# Reading a nanobody interface on a bacterial plasmid stabilization protein

The target, a bacterial plasmid stabilization protein: MQIYFTENFKKKFNKLPGKIQDKFEKRLDMFIKTPSHPFLKVHPLRGNLIGYRAFSVTGDYRVVYKLIDKNSAKFISIGTHAQVYE

The starting binder, a 125-residue nanobody: QVQLVESGGGSVQAGGSLRLSCAASGNSSFLNVMGWFRQGPGKEREGVASIRTGDGKTYYTDSVKGRFTISQDNAKNTIYLQMNSLKPEDTAMYFCAGRFSKSSGLLDPSAFTYWGRGTQVTVSS

Structure prediction before any mutation:
Amino acid sequence: MQIYFTENFKKKFNKLPGKIQDKFEKRLDMFIKTPSHPFLKVHPLRGNLIGYRAFSVTGDYRVVYKLIDKNSAKFISIGTHAQVYE
Amino acid sequence: QVQLVESGGGSVQAGGSLRLSCAASGNSSFLNVMGWFRQGPGKEREGVASIRTGDGKTYYTDSVKGRFTISQDNAKNTIYLQMNSLKPEDTAMYFCAGRFSKSSGLLDPSAFTYWGRGTQVTVSS
């Protein structure tokens, strides 16, 4: 799985606590190798976010992404549940 | 997409020097740590040196301190490993790696997400 990052994702990631950055790195490695891994709790989003997906980093933190094709994803945002679903 | 390409490997006599380069492309400005790792025959991949790209802080495994120097050229998105006083035990496949998190695990291979294909270094006695 190839990953592309938006500028919004990069900005939000760089503001995260170091511990959350570390957990993202591990979940990113898991996502690249096995996008459907159960620990990621991947699910489609609804409403205004239809066509996007989310996976869990740790606790309340989520990554919002969209599949570009079968081998590529674009990461849109990262943050707490409230922050990413606004 | 992040891509890492190593160069500069080869064969050298003990006591000699080599300089490795790793060029990063794609989203490379987002990699907050880059480093060099090596894997010798029948051995586990181990950390050699790493650098935090934002402040230039460097880290080395004990066996290379005083002999190897990691450096960066941020304008070219490239890191280097200057290897001096080479020993036969430095013989390995050398890999460039990168990660996004700034925190601990700076020489731990399991903490790095992107990897180059490696370049062979062979040191003859």

Residues are numbered sequentially along each chain, without an antibody numbering scheme. All structures and binding effects described here were computed, not measured in a laboratory.

The site combined a hydrophobic patch (target Phe5, Phe9, Phe13 and Leu28) with charged helical residues (target Lys10, Asp22 and Glu25). Binder Phe30 in CDR1 and Phe100 in CDR3 rested on the patch, while binder Asn27, Ser101, Ser103 and Thr113 supplied hydrogen bonds. Each variant was compared with the parent sequence, the best design up to that point.

## 1. N27Y + R99I + S101G

These substitutions caused a large predicted loss, leaving no reliable binding pose. Binder Asn27 had hydrogen-bonded to target Lys10, and binder Ser101 to target Asp22. Glycine lacks serine's hydroxyl and loosens the backbone, which may have contributed.

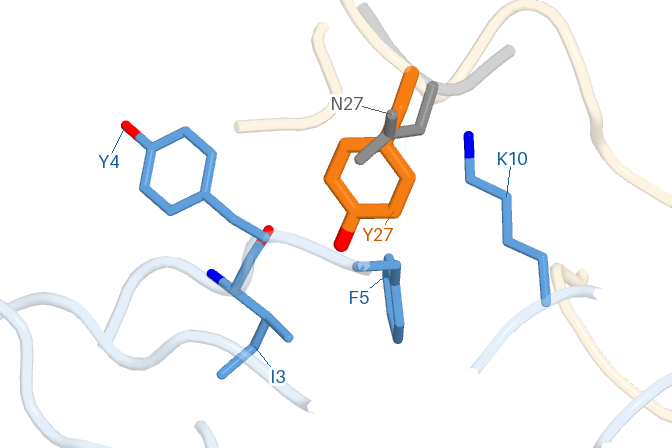
N27Y, laid onto the parent's pose near target Phe5 and Lys10, with the old side chain gray, the new one orange and target residues blue. Here and below, any dashes link polar atoms that lie close in one sampled model; the text follows the consensus of the predictions, so the two can differ.

## 2. S29D + F30M + F100Y

The modelled interface improved, and this variant became the parent sequence. In CDR1, previously unengaged position 29 gained a salt bridge to target Lys10, despite the like charge of target Glu7 nearby. Flexible binder Met30 covered the same residues as phenylalanine had: target Phe5, Phe9, Lys10 and Phe13.

Binder Tyr100 stayed against target Phe13, Glu25 and Leu28, though not Phe5 in this model. Binder Asn27, Ser101 and Lys102 also gained hydrogen bonds to the target backbone. The salt bridge plausibly helped, but its share was not isolated.

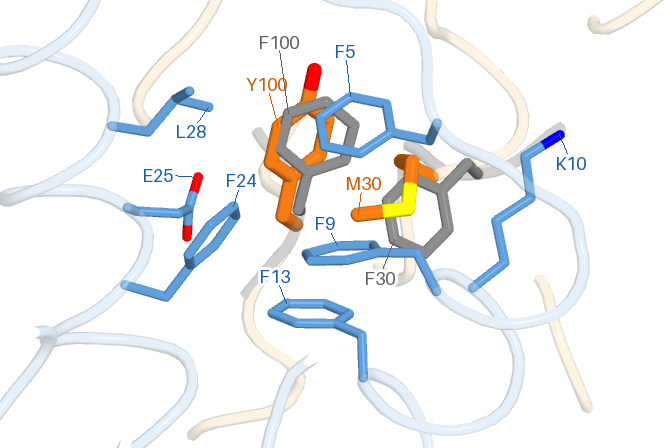
F100Y and F30M beside target Phe5, Phe9, Phe13 and Leu28.

## 3. K57R

This CDR2 substitution was computed to be favorable and was carried forward. Neither lysine nor arginine touched the target consistently, so the contacts do not explain the gain.

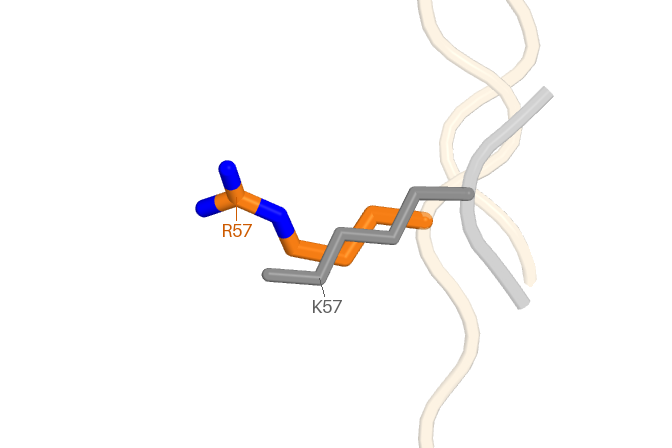
K57R, with no target residue close enough to draw.

## 4. D29P + Y100W + K102R

The predicted effect was strongly negative, and no dependable pose emerged. Proline removed the charge that paired with target Lys10. Tryptophan may have been too bulky for binder Tyr100's place, which in the parent reached target Phe5 too. Binder Lys102 had bonded to the backbone of target Asn14 and Leu16.

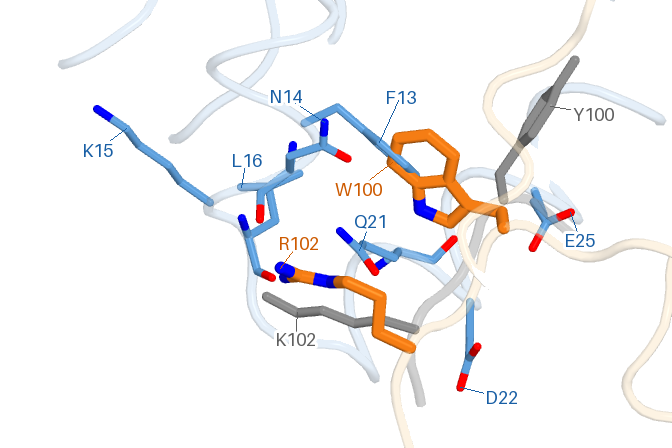
Y100W and K102R, laid onto the parent's pose near target Phe13, Asn14 and Glu25.

## 5. D29A + S101G + Y114R

The modelled interface deteriorated sharply. Binder Ala29 lost the salt bridge to target Lys10. Binder Gly101 kept its backbone bond to target Glu25 but gave up serine's bonds to target Gly18 and Asp22, while binder Arg114 only grazed the surface. A new salt bridge from binder Arg99 to target Asp22 apparently could not compensate.

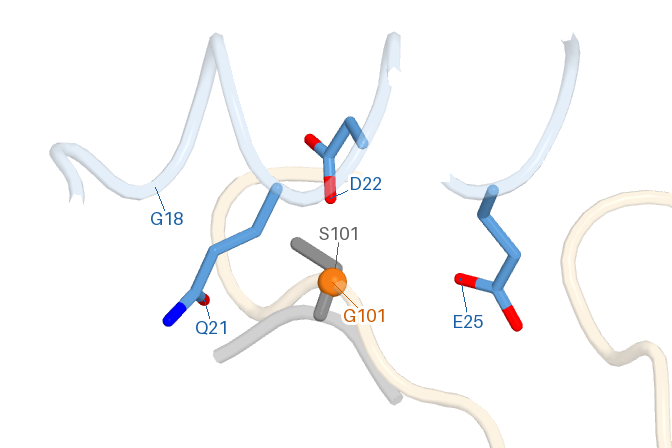
S101G beside target Gly18, Gln21, Asp22 and Glu25.

## 6. R99S + Y100D + S101E

Rewriting this stretch of CDR3 was computed to be highly unfavorable, with no trustworthy pose. It replaced an aromatic ring and a small hydroxyl with two carboxylates, and removed a positive charge. Repulsion from target Asp22 and Glu25 is a reasonable inference.

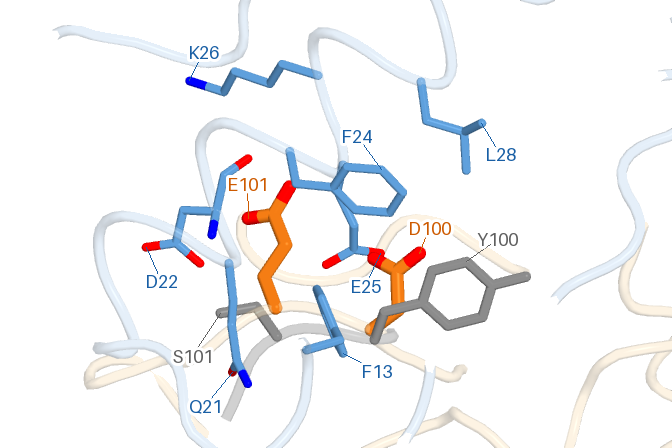
Y100D and S101E, laid onto the parent's pose near target Phe13, Asp22 and Glu25.

## 7. N32H + Y100I + S101N

A large predicted loss followed, and the binder could not be placed with confidence. In the parent, binder Asn32 in CDR1 hydrogen-bonded to target Asn14. Histidine may not reproduce that geometry, isoleucine lacks tyrosine's flat face, and asparagine needs more room than serine.

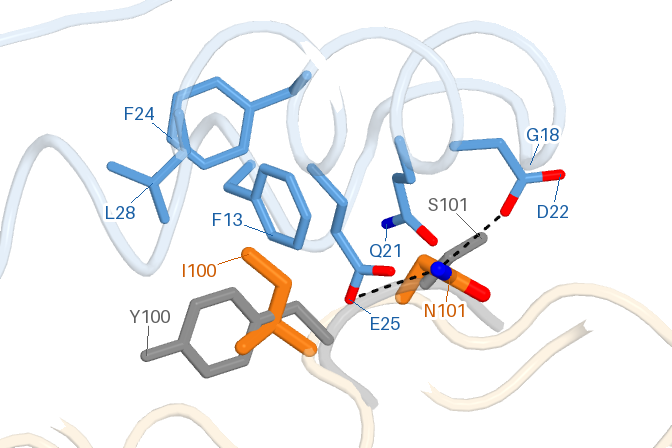
S101N and Y100I with target Phe13, Asp22 and Glu25.

## 8. R99Y + K102T + S103R

This CDR3 combination had a strongly negative predicted effect and yielded no reliable pose. Binder Ser103 had sat against target Gly18 while bonding to target Asp22. Arginine suits that acid in charge but may have been too long, and threonine lacked binder Lys102's reach toward the target backbone.

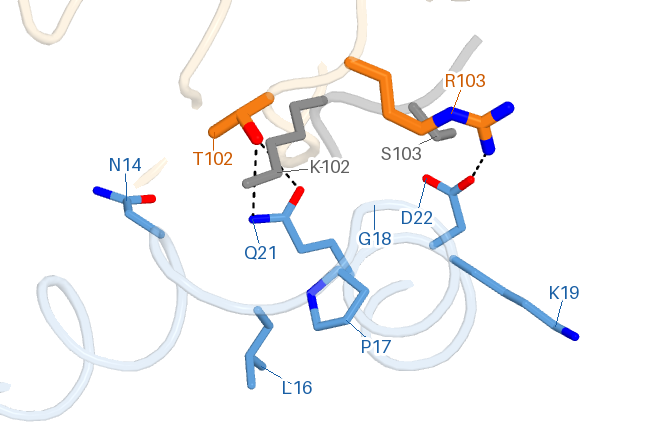
K102T and S103R with target Asn14, Gly18, Gln21 and Asp22.

## 9. V33A

Trimming this CDR1 side chain was computed to be unfavorable, even though binder Arg99 gained a salt bridge to target Asp22. Neither valine nor alanine engaged the target, so contacts offer no explanation. Valine may support the nanobody's own structure.

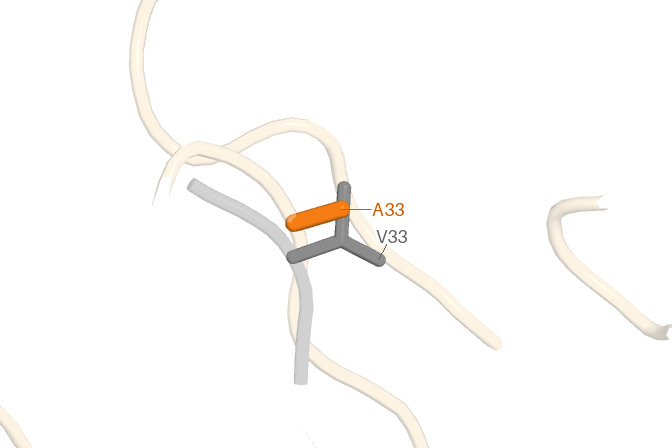
V33A, with no target residue near enough to show.

## 10. D29M + R99I + S101R

The modelled interface deteriorated greatly, leaving no credible pose. Methionine could not form a salt bridge with target Lys10, and binder Arg99 had only brushed target Glu25. Arginine at binder position 101 perhaps crowded the space serine occupied against target Gln21 and Asp22.

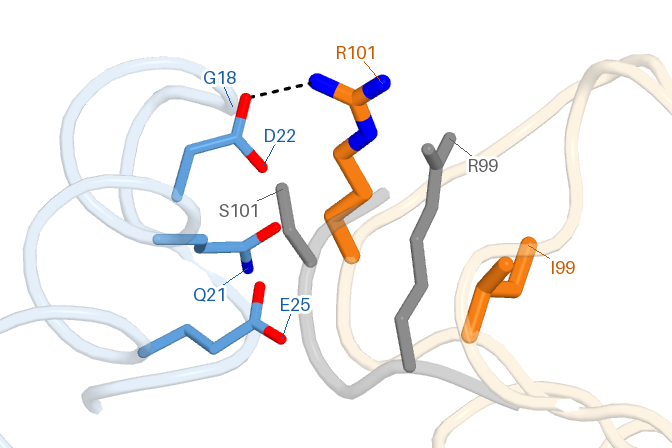
S101R and R99I with target Gln21, Asp22 and Glu25.

## 11. R99K + Y100S + K102S

The result was a predicted loss. Binder Ser100 retained target Phe13 and the backbone bond to target Glu25, but no longer reached target Phe5 or Leu28. Binder Ser102 kept only a backbone bond to target Gln21, and binder Lys99 leaned on target Glu25. New hydrogen bonds elsewhere seemingly did not offset the reduced coverage.

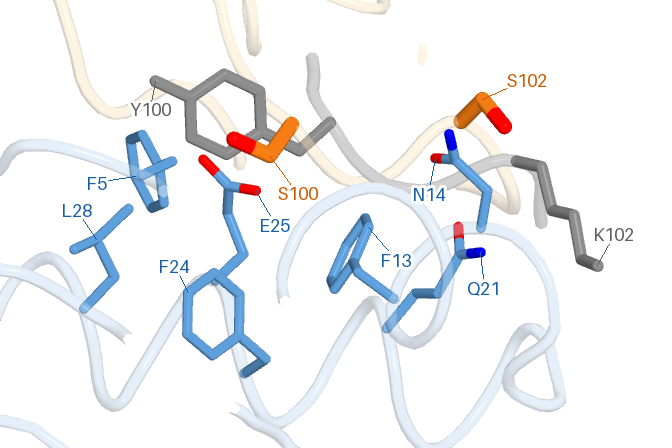
Y100S and K102S beside target Phe5, Phe13, Gln21 and Leu28.

## 12. S28A + R52Y + T113S

The predicted effect was positive, making this the new parent sequence. Binder Ser113 in CDR3 preserved threonine's hydrogen bond to target Glu25. Binder positions 28 (CDR1) and 52 (CDR2) had no persistent contact before or after, leaving the gain unexplained.

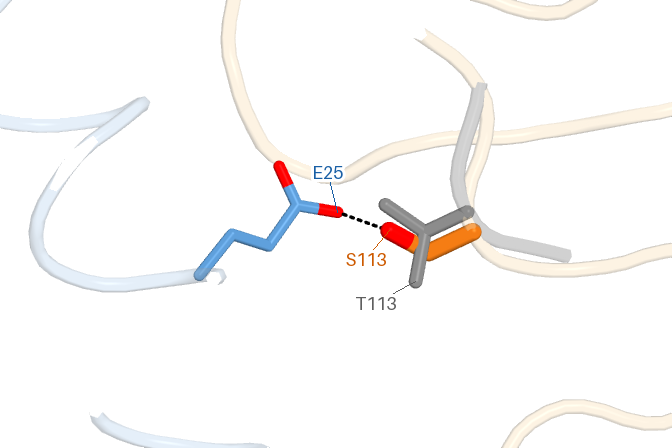
T113S beside target Glu25.

## 13. K102S + S104D + A111K

These CDR3 substitutions brought a predicted gain and were kept. Binder Lys111 formed a salt bridge with target Asp22, where alanine had made no steady contact. Binder Ser102 traded lysine's bonds to the backbone of target Asn14 and Leu16 for a second hydrogen bond with target Gln21. Binder Asp104 remained unengaged.

K102S had also appeared in variant 11, so it was probably not the main problem there.

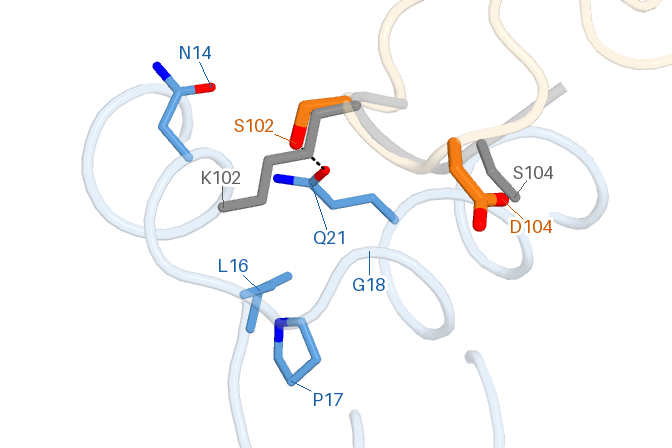
K102S and S104D near target Asn14, Leu16 and Gln21.

## 14. N27G + N32S + Y100F

This variant was computed to be markedly unfavorable. Binder Gly27 lost asparagine's contact with target Phe5 and its bond to the backbone of target Ile3, a strand residue. Binder Ser32 barely reached target Asn14, and framework Gln1 slipped off target Ile3 and Ile32. Binder Phe100 kept all of tyrosine's contacts, pointing suspicion toward CDR1.

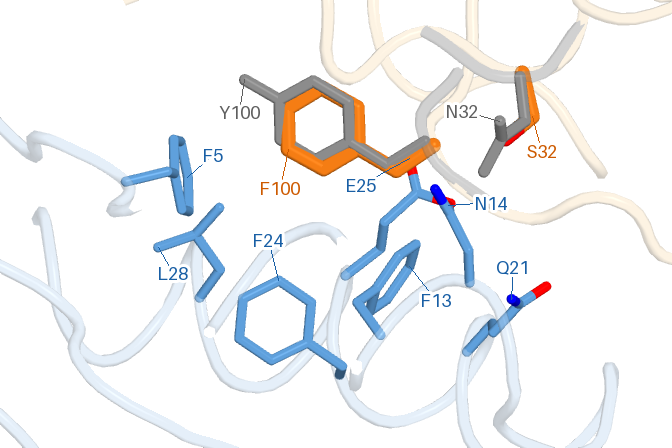
Y100F and N32S beside target Phe13, Asn14 and Glu25.

## 15. N27D + M30I + Y114V

The modelled interface deteriorated. Binder Asp27 gained a salt bridge to target Lys10 and moved its hydrogen bond from the backbone of target Ile3 to that of Phe5. However, shorter, branched binder Ile30 lost target Phe13, and binder Val114 lost tyrosine's faint contacts. Thinner packing may have outweighed the added charge pair.

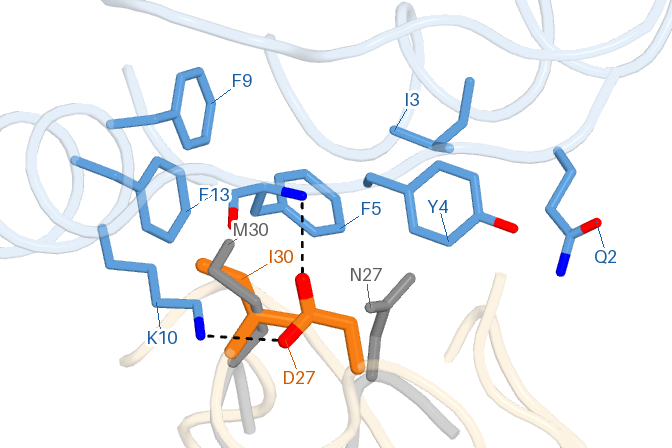
M30I and N27D beside target Phe5, Lys10 and Phe13.

## 16. D29G + S102F + S103G

The computed effect was severely negative, with no convincing pose. The substitutions removed binder side chains that had bonded to target Lys10, Gln21 and Asp22. Two glycines may also have loosened the loops.

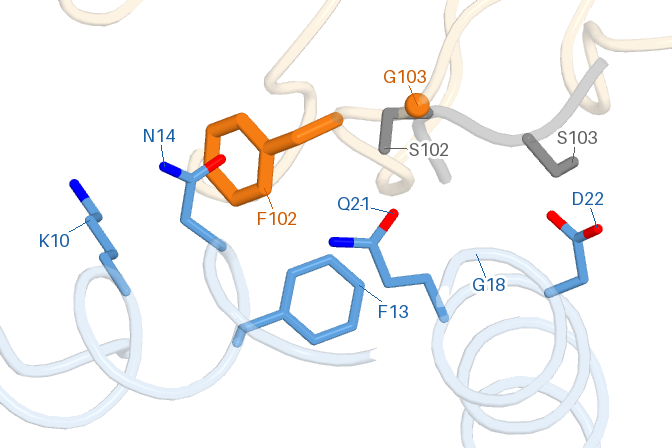
S102F and S103G with target Gly18, Gln21 and Asp22.

## 17. N32S + S103Q + S113Y

These changes produced a large predicted loss. Binder Ser32 let go of target Asn14, and binder Gln103 touched target Gly18 without bonding to Asp22. Binder Tyr113 swapped a hydrogen bond to target Glu25 for one to Asp22, while binder Ser101 and Lys111 lost theirs to that acid. The larger side chains seem to have disrupted the network around it.

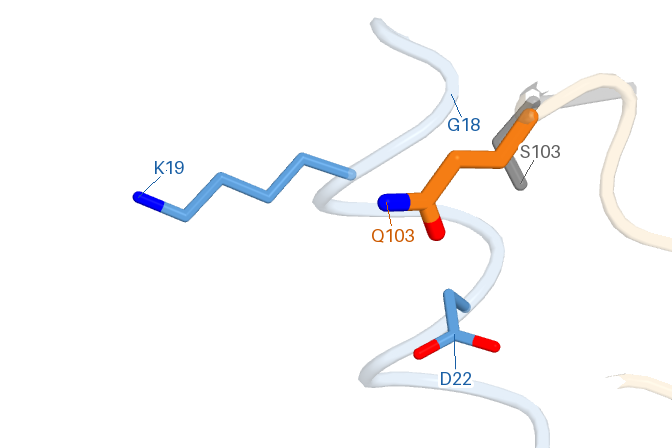
S103Q beside target Gly18, Lys19 and Asp22.

## 18. N27D + N32Y + Y100F

The modelled interface deteriorated substantially. Binder Tyr32 lay against target Phe13 and Asn14 without asparagine's hydrogen bond. Binder Asp27 touched target Phe5 but made no backbone bond, binder Phe100 lost target Leu28, and binder Lys111 lost its salt bridge. The extra aromatic contact apparently could not replace these interactions.

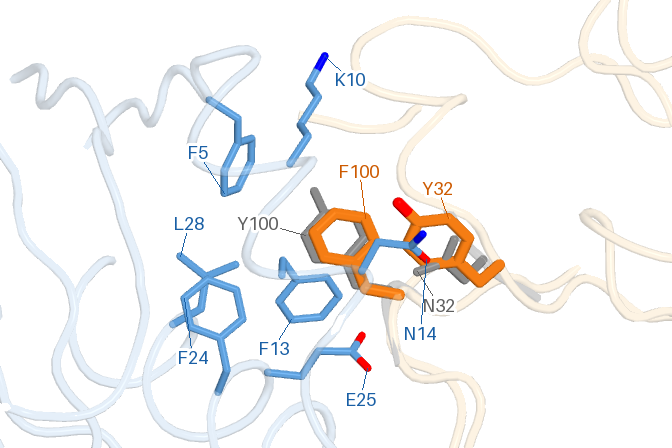
Y100F and N32Y beside target Phe13, Asn14 and Leu28.

## What this target wants from a binder

The best design was variant 13: QVQLVESGGGSVQAGGSLRLSCAASGNADMLNVMGWFRQGPGKEREGVASIYTGDGRTYYTDSVKGRFTISQDNAKNTIYLQMNSLKPEDTAMYFCAGRYSSSDGLLDPSKFSYWGRGTQVTVSS

It carried S28A + S29D + F30M + R52Y + K57R + F100Y + K102S + S104D + A111K + T113S. Its modelled interface was confident, with a large predicted gain over the start.

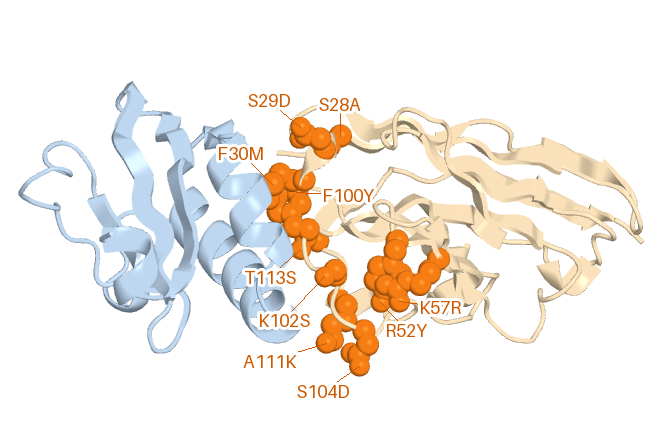
The final complex, with the target pale blue, the binder pale orange and side chains that differ from the start as orange spheres.

The predictions favor covering the target's hydrophobic patch with methionine at binder position 30 and tyrosine at 100. Around that core, they favor complementary charges: binder Asp29 for target Lys10, and binder Lys111 for target Asp22.

They also favor compact polar side chains. Binder Asn27 and Asn32 bonded to the backbone of target Ile3 and to Asn14, while binder serines 101, 102, 103 and 113 served target Gln21, Asp22 and Glu25. Away from direct contact, arginine was preferred at binder position 57 and valine at 33.

The predictions argue against shrinking position 100, putting acids at 100 and 101, or replacing Asn32, Ser101 or Ser103. Every variant that changed one of those three residues suffered a large predicted loss, though always alongside other substitutions, so their individual importance remains an inference.